The target was a nuclear transport factor 2 family protein from an unclassified Neptuniibacter.

Target sequence: MDNWLSEYALALSQLNSENLSELSMHLADEVEFRDPFTHTFTHAEFIQVLDDMFNRLDDVRFDIHSHIQSDHMGVLQWTFYASNKYTGEIKFDGMSQVFADQEGKVTYHCDYWDASALMEKVPLMGRVIGFMRKRMSHQKAQV

Starting antibody Fv, with heavy chain (HC) and light chain (LC) each numbered sequentially: VH: EVQLVESGGGLIQPGGSLRLSCVVSGFTVSDYRMSWIRQAPGKGLEWVSVISRGGSTLYADSVKGRFTISRDSSQNTLYLQMNSLRAEDTAVYYCARLSRRYGAWGQGTLVTVSS VL: DIQMTQSPSPLSASVGDRVTITCQASQDIKYYLNWYQQKPGKAPKLLIHDASTLQAGVPSRFSGSGSGTDFTFTISSLQPEDIATYYCQQAYRYHLTFGGGTKVEIK

The predicted pose of the binder on its target:
Amino acid sequence: MDNWLSEYALALSQLNSENLSELSMHLADEVEFRDPFTHTFTHAEFIQVLDDMFNRLDDVRFDIHSHIQSDHMGVLQWTFYASNKYTGEIKFDGMSQVFADQEGKVTYHCDYWDASALMEKVPLMGRVIGFMRKRMSHQKAQV
Amino acid sequence: EVQLVESGGGLIQPGGSLRLSCVVSGFTVSDYRMSWIRQAPGKGLEWVSVISRGGSTLYADSVKGRFTISRDSSQNTLYLQMNSLRAEDTAVYYCARLSRRYGAWGQGTLVTVSS
Amino acid sequence: DIQMTQSPSPLSASVGDRVTITCQASQDIKYYLNWYQQKPGKAPKLLIHDASTLQAGVPSRFSGSGSGTDFTFTISSLQPEDIATYYCQQAYRYHLTFGGGTKVEIK
């Protein structure tokens, strides 16, 4: 149980369209997943989110840079890479909060990343988001 | 041994309120996803509400805004607060611990909404 | 919501008969399908998960098959103690919807 997070991090870093079942072995039956767009409450939903990601994106990779475990809770620091013909290359940094049960199975996985950076790559939405970020940027206005 | 025991059912007029309780034993209520399922007399099973291990709550459209699921780990109890009750809410209400590969249910408590 | 359509309902059969119940989901739920047995006056009991995997202690006369949208539950040789209502239940989405139930009776 002491190294459940490092095993999970390794599984995520090796994730591809052919090994989703191997990630599944690290998950509790009722794993809950959350990110800026999605909140799932079943194992099926989480696996589907990952499967959809691989079906819609090319060259998908998670680089896990570091992880910190405190008993049943952990934090991952990563960079996500992907591409497709509509958005081009996709790269963003993020962090995850992860919880595990007494058997080391992940029960909760929440991704934190800046969704507005991704939304800016959608042609119409990107112009709206970019405009609002300029108006809301205190660092540029205050320096 | 896992046990779930519902209580708080009864006869109530339309527009009334009831709070159902489910005392669990053999596990801690906050360690698992917990559900309320109901069954109208002579009818099938209908999902009502769920509270996740992390405390997120979800409701069927038919009860959203009127029912509230909650839990109290110190009493090891799951609750369903039912407000603005309607005749169509008449059912046996089951407390359940459900997952992809597990299902433990109480014996249910009857709620009758009638004038 | 994912709609679960179950047939037949009701079903009458003799002891020893092969009983088949079907369940159709309104969308692809892969193999995330459970079967429950509910005897009169009792809470439901999980028999089968992941479409075809029997729970521990469930007799081998019970079986399940299918994937995607179409699922089948079979009792290979009906016994008197199998008189119950059987429900399919999708475990794909958080609002765990159930089929309408199939009451199995001895004729």

All structures and effects of sequence changes were inferred from computational predictions, not measured.

## Step 1: LC Y92H

The swap LC Y92H, in CDR-L3, was expected to reduce affinity relative to the starting design, the first baseline. The tyrosine had rested against target A44, hydrogen-bonded to target Q48 and made a backbone hydrogen bond with target T42. The shorter histidine may have fallen short of Q48, but the variant could not be placed reliably on the target and was dropped.

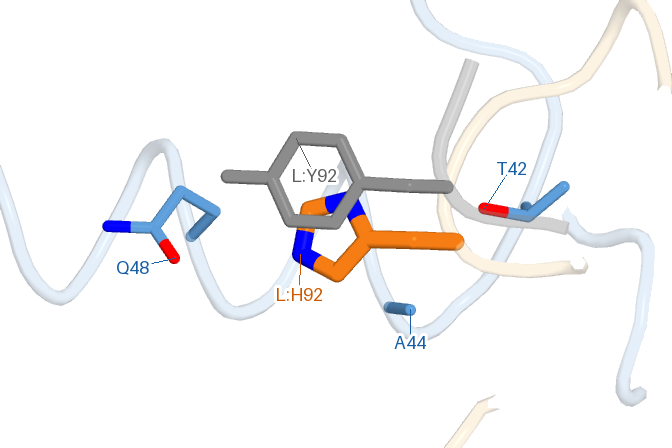
LC Y92H, with the old side chain in gray, the new one in orange and target T42, A44 and Q48 in blue. In every panel, a dashed line is a polar contact in that particular model; the text counts only contacts that most of the models share.

## Step 2: LC Y32N

In CDR-L1, LC Y32N reduced the expected affinity and was set aside. The tyrosine had met a target helix, hydrogen-bonding to H43 and lying against A44. Asparagine is polar too, but probably lacked the ring's reach and surface. No dependable complex emerged to confirm this.

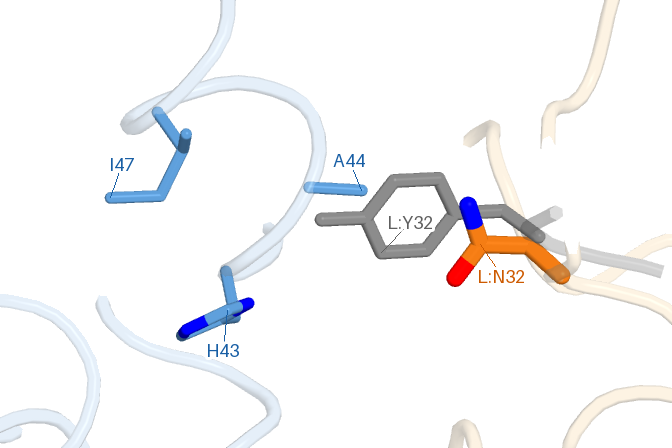
LC Y32N beside target H43, A44 and I47.

## Step 3: HC L98Y

Reduced affinity was also expected from HC L98Y in CDR-H3, so the leucine stayed. It had only grazed target E30, too slight a contact to explain the result. A bulky ring might have disturbed the loop, though the variant's binding mode was uncertain.

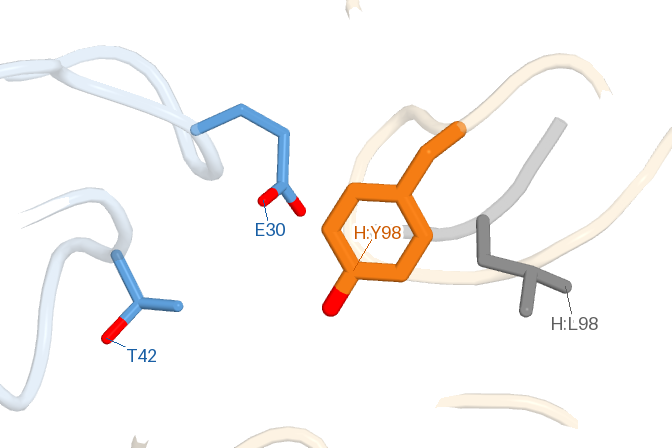
HC L98Y with target E30 and T42.

## Step 4: HC R101Y

HC R101Y, further along CDR-H3, was expected to reduce affinity and was not kept. The arginine had leaned on D29 in a target loop and formed a salt bridge with it. The variant had no trustworthy placement, but removing a positive charge beside this carboxylate was a plausible cause.

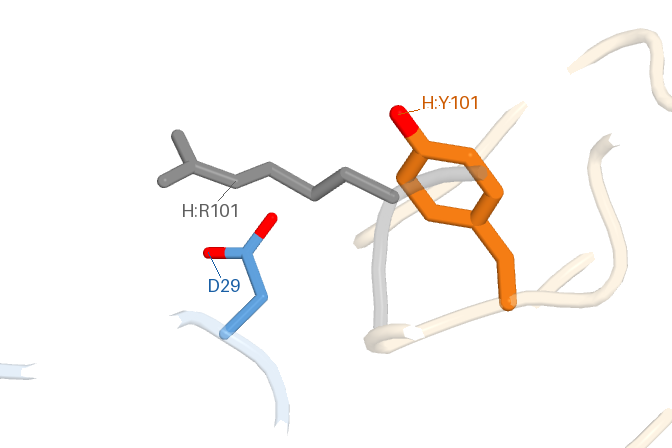
HC R101Y laid onto the baseline's pose, near target D29.

## Step 5: HC R100N

The neighbouring swap, HC R100N, likewise reduced expected affinity, leaving the baseline unchanged. This arginine had touched target D29 and H43 and paired its charge with D29. A short, neutral asparagine presumably could not do both jobs, although its own contacts remained unresolved.

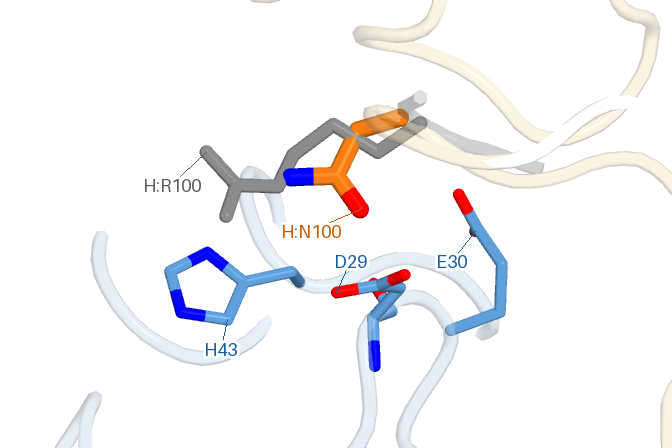
HC R100N with target D29, E30 and H43.

## Step 6: LC Y32I

With LC Y32I, a reduction in affinity was expected, and the swap was discarded. Isoleucine offered hydrophobic surface that might have suited target A44, but nothing to replace tyrosine's hydrogen bond to target H43. The modelled complex was too uncertain to show what it touched.

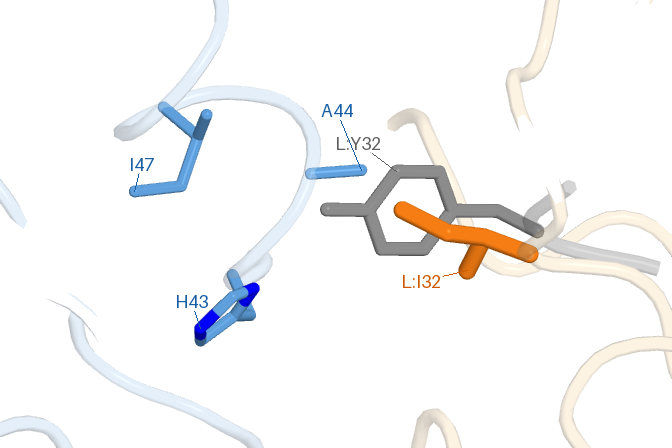
LC Y32I superimposed on the baseline's pose, with target H43, A44 and I47.

## Step 7: LC Y32L

LC Y32L was expected to reduce affinity as well, so the tyrosine remained. Again there was no clear binding geometry. With one polar and two aliphatic replacements all faring worse, target H43 and A44 appeared to favor a side chain combining a broad ring with a hydrogen-bonding tip.

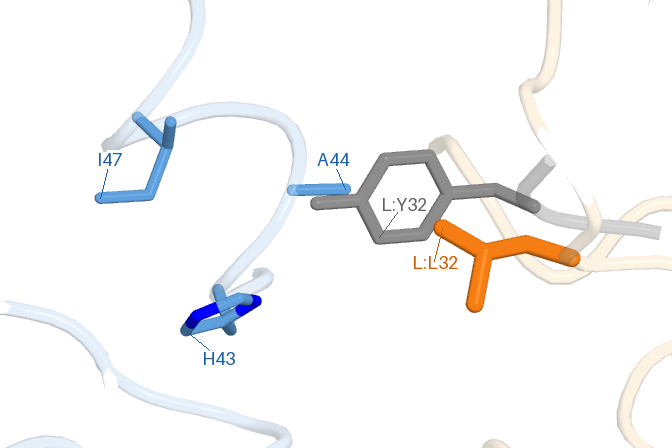
LC Y32L near target H43, A44 and I47.

## Step 8: HC S52T

In CDR-H2, HC S52T was expected to enhance affinity, and it entered the baseline. Like serine, threonine hydrogen-bonded to E32 on a target strand and sat against target F41. Elsewhere, LC Y94 lost its backbone hydrogen bond with target E45. These contacts did not explain the gain, though the added methyl group may have steadied the hydroxyl or filled a little space.

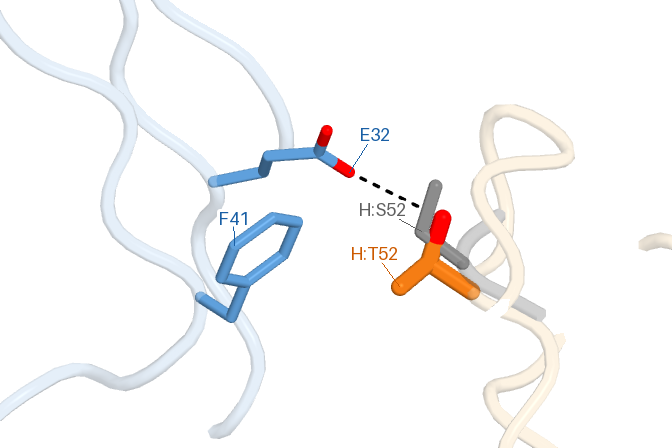
HC S52T with target E32 and F41.

## Step 9: HC R33Y

HC R33Y, in CDR-H1, was expected to reduce affinity sharply against the new baseline and was not adopted. The arginine had lain against target E30, made a backbone hydrogen bond with it and hydrogen-bonded to the backbone of target F41. A rigid ring may not have fitted this arrangement, but the variant yielded no reliable complex to inspect.

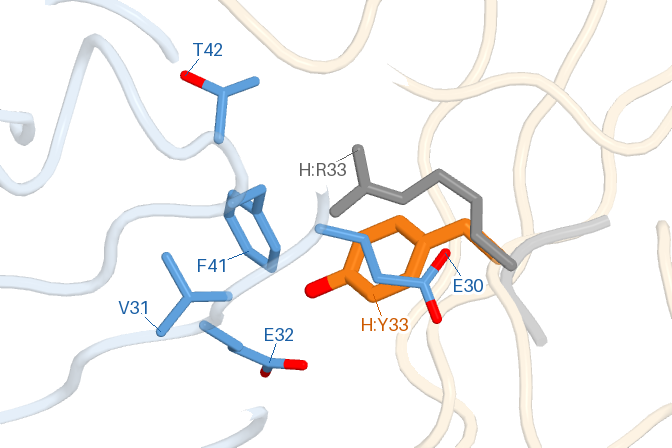
HC R33Y laid onto the baseline's pose, with target E30, V31, E32, F41 and T42.

## Step 10: LC Y92R

For LC Y92R, the expected reduction in affinity was large, and the baseline stood. The tyrosine had still been engaging target T42, A44 and Q48, whereas arginine's position could not be established. A flexible, charged chain was probably a poor substitute for a ring on this uncharged patch.

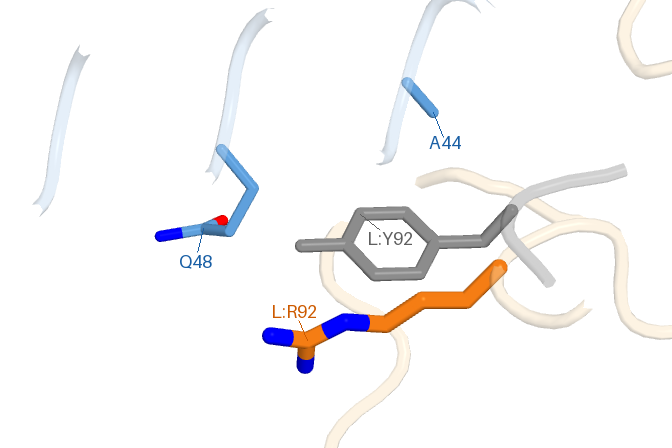
LC Y92R beside target A44 and Q48.

## Step 11: HC S99I

The CDR-H3 swap HC S99I was expected to reduce affinity greatly and was abandoned. Serine had only brushed target D29 and E30, so lost contacts hardly accounted for the drop. The variant's geometry was unclear, but a branched, hydrophobic side chain may have crowded this acidic loop.

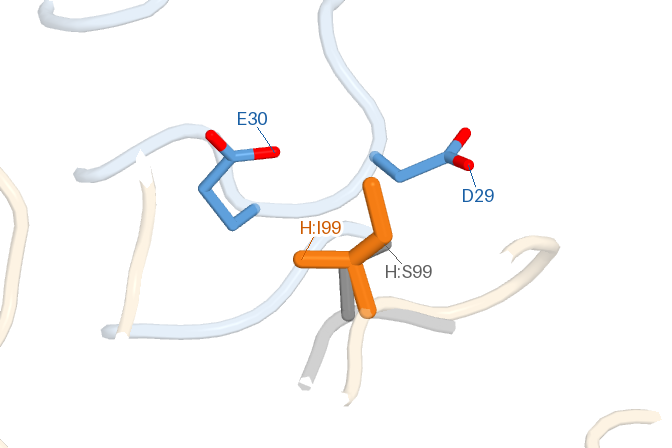
HC S99I near target D29 and E30.

## Step 12: LC R93T

LC R93T, in CDR-L3, enhanced the expected affinity and was carried forward with HC S52T. The arginine had pressed against target E45 in a salt bridge, while threonine only skimmed target T42 and E45. Contacts also shifted around target E30: HC S99 settled against it, HC R100 gained a backbone hydrogen bond with it, and HC R33 lost one. Giving up the salt bridge may therefore have let CDR-H3 seat better.

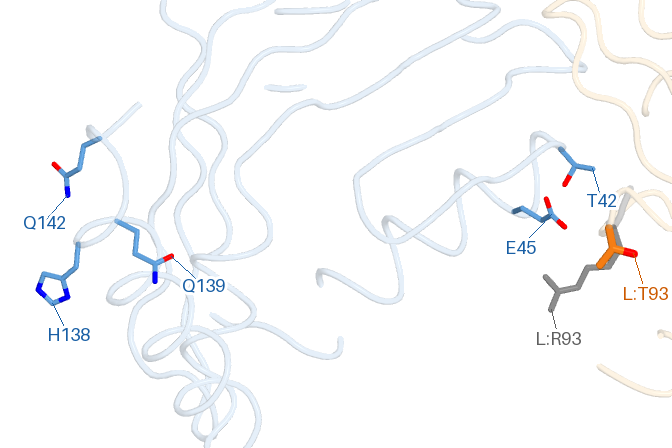
LC R93T with target T42, E45, H138, Q139 and Q142.

## Step 13: LC Y92T

Against that baseline, LC Y92T was expected to reduce affinity, and it was left out. Threonine preserved the backbone hydrogen bond with target T42 and the contact with target A44, but not the hydrogen bond to target Q48. Further away, HC T52 gained packing against target E32, while target E30 lost its salt bridge with HC R33 and its backbone hydrogen bond with HC R100. Tyrosine's reach to Q48 seemed to matter, though the distant losses may have contributed.

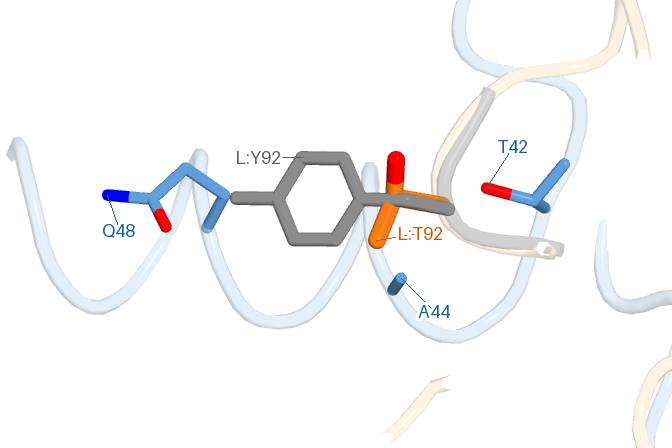
LC Y92T beside target T42, A44 and Q48.

## Step 14: HC R53H

HC R53H, in CDR-H2, brought an expected reduction in affinity, so the arginine was retained. Histidine maintained the packing against target T107 and even added a hydrogen bond to it, but HC R100 lost its backbone hydrogen bond with target E30. That loss, or the removal of a positive charge near target D101, may have outweighed the new bond.

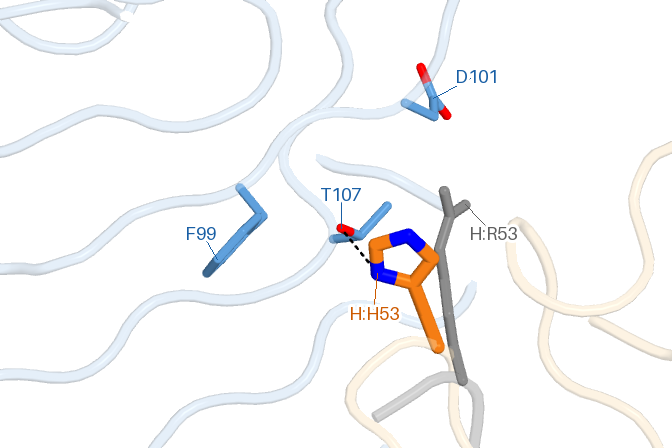
HC R53H with target F99, D101 and T107.

## Step 15: HC R33Y

Made on the baseline carrying HC S52T and LC R93T, HC R33Y was expected to enhance affinity and was kept. Tyrosine gave up arginine's salt bridge with target E30 but still lay against that residue. It also retained the hydrogen bond to the backbone of target F41 and now packed against F41, while HC T52 closed in on target E32.

The same swap had fared far worse in step 9, and the two backgrounds differed only by LC R93T. The accompanying rearrangement around target E30 may have made room for the ring.

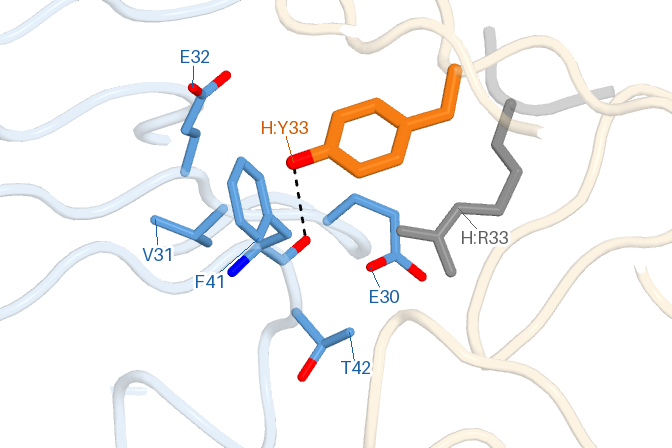
HC R33Y among target E30, V31, E32, F41 and T42.

## The resulting design

The best design combined HC S52T, LC R93T and HC R33Y. Together they were expected to enhance affinity greatly over the start, and the interface was predicted with confidence.

Final sequence: VH: EVQLVESGGGLIQPGGSLRLSCVVSGFTVSDYYMSWIRQAPGKGLEWVSVITRGGSTLYADSVKGRFTISRDSSQNTLYLQMNSLRAEDTAVYYCARLSRRYGAWGQGTLVTVSS VL: DIQMTQSPSPLSASVGDRVTITCQASQDIKYYLNWYQQKPGKAPKLLIHDASTLQAGVPSRFSGSGSGTDFTFTISSLQPEDIATYYCQQAYTYHLTFGGGTKVEIK

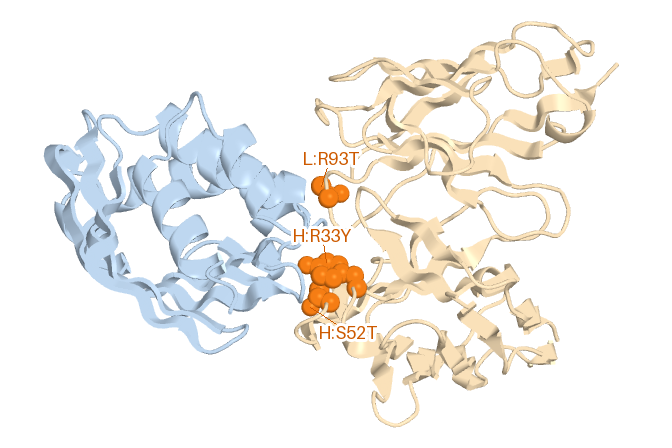
The whole final complex, with the target in pale blue, the binder in pale orange and the changed side chains as orange spheres.

## What the predictions favored

Around target F41, the predictions favored aromatic and aliphatic packing from HC Y33, HC T52, HC L58 and LC Y94, with small hydroxyl side chains at HC 52 and 56 hydrogen-bonding to target E32. Along the target helix bearing H43, A44 and Q48, they preferred tyrosine at LC 32 and 92 to every alternative tried, probably for its combined ring and hydroxyl.

The target's acidic D29 and E30 were best served by arginines at HC 100 and 101 beside a small serine at HC 99. Both arginines finished packed against D29 without their initial salt bridges, so length may have mattered alongside charge. Arginine was also preferred at HC 53, against target D101 and T107.

The predictions argued against added bulk at HC 98 or 99, and against judging a swap by one bond, since threonine outdid a salt-bridging arginine at LC 93. Tyrosine at HC 33 was favored only once that threonine was in place.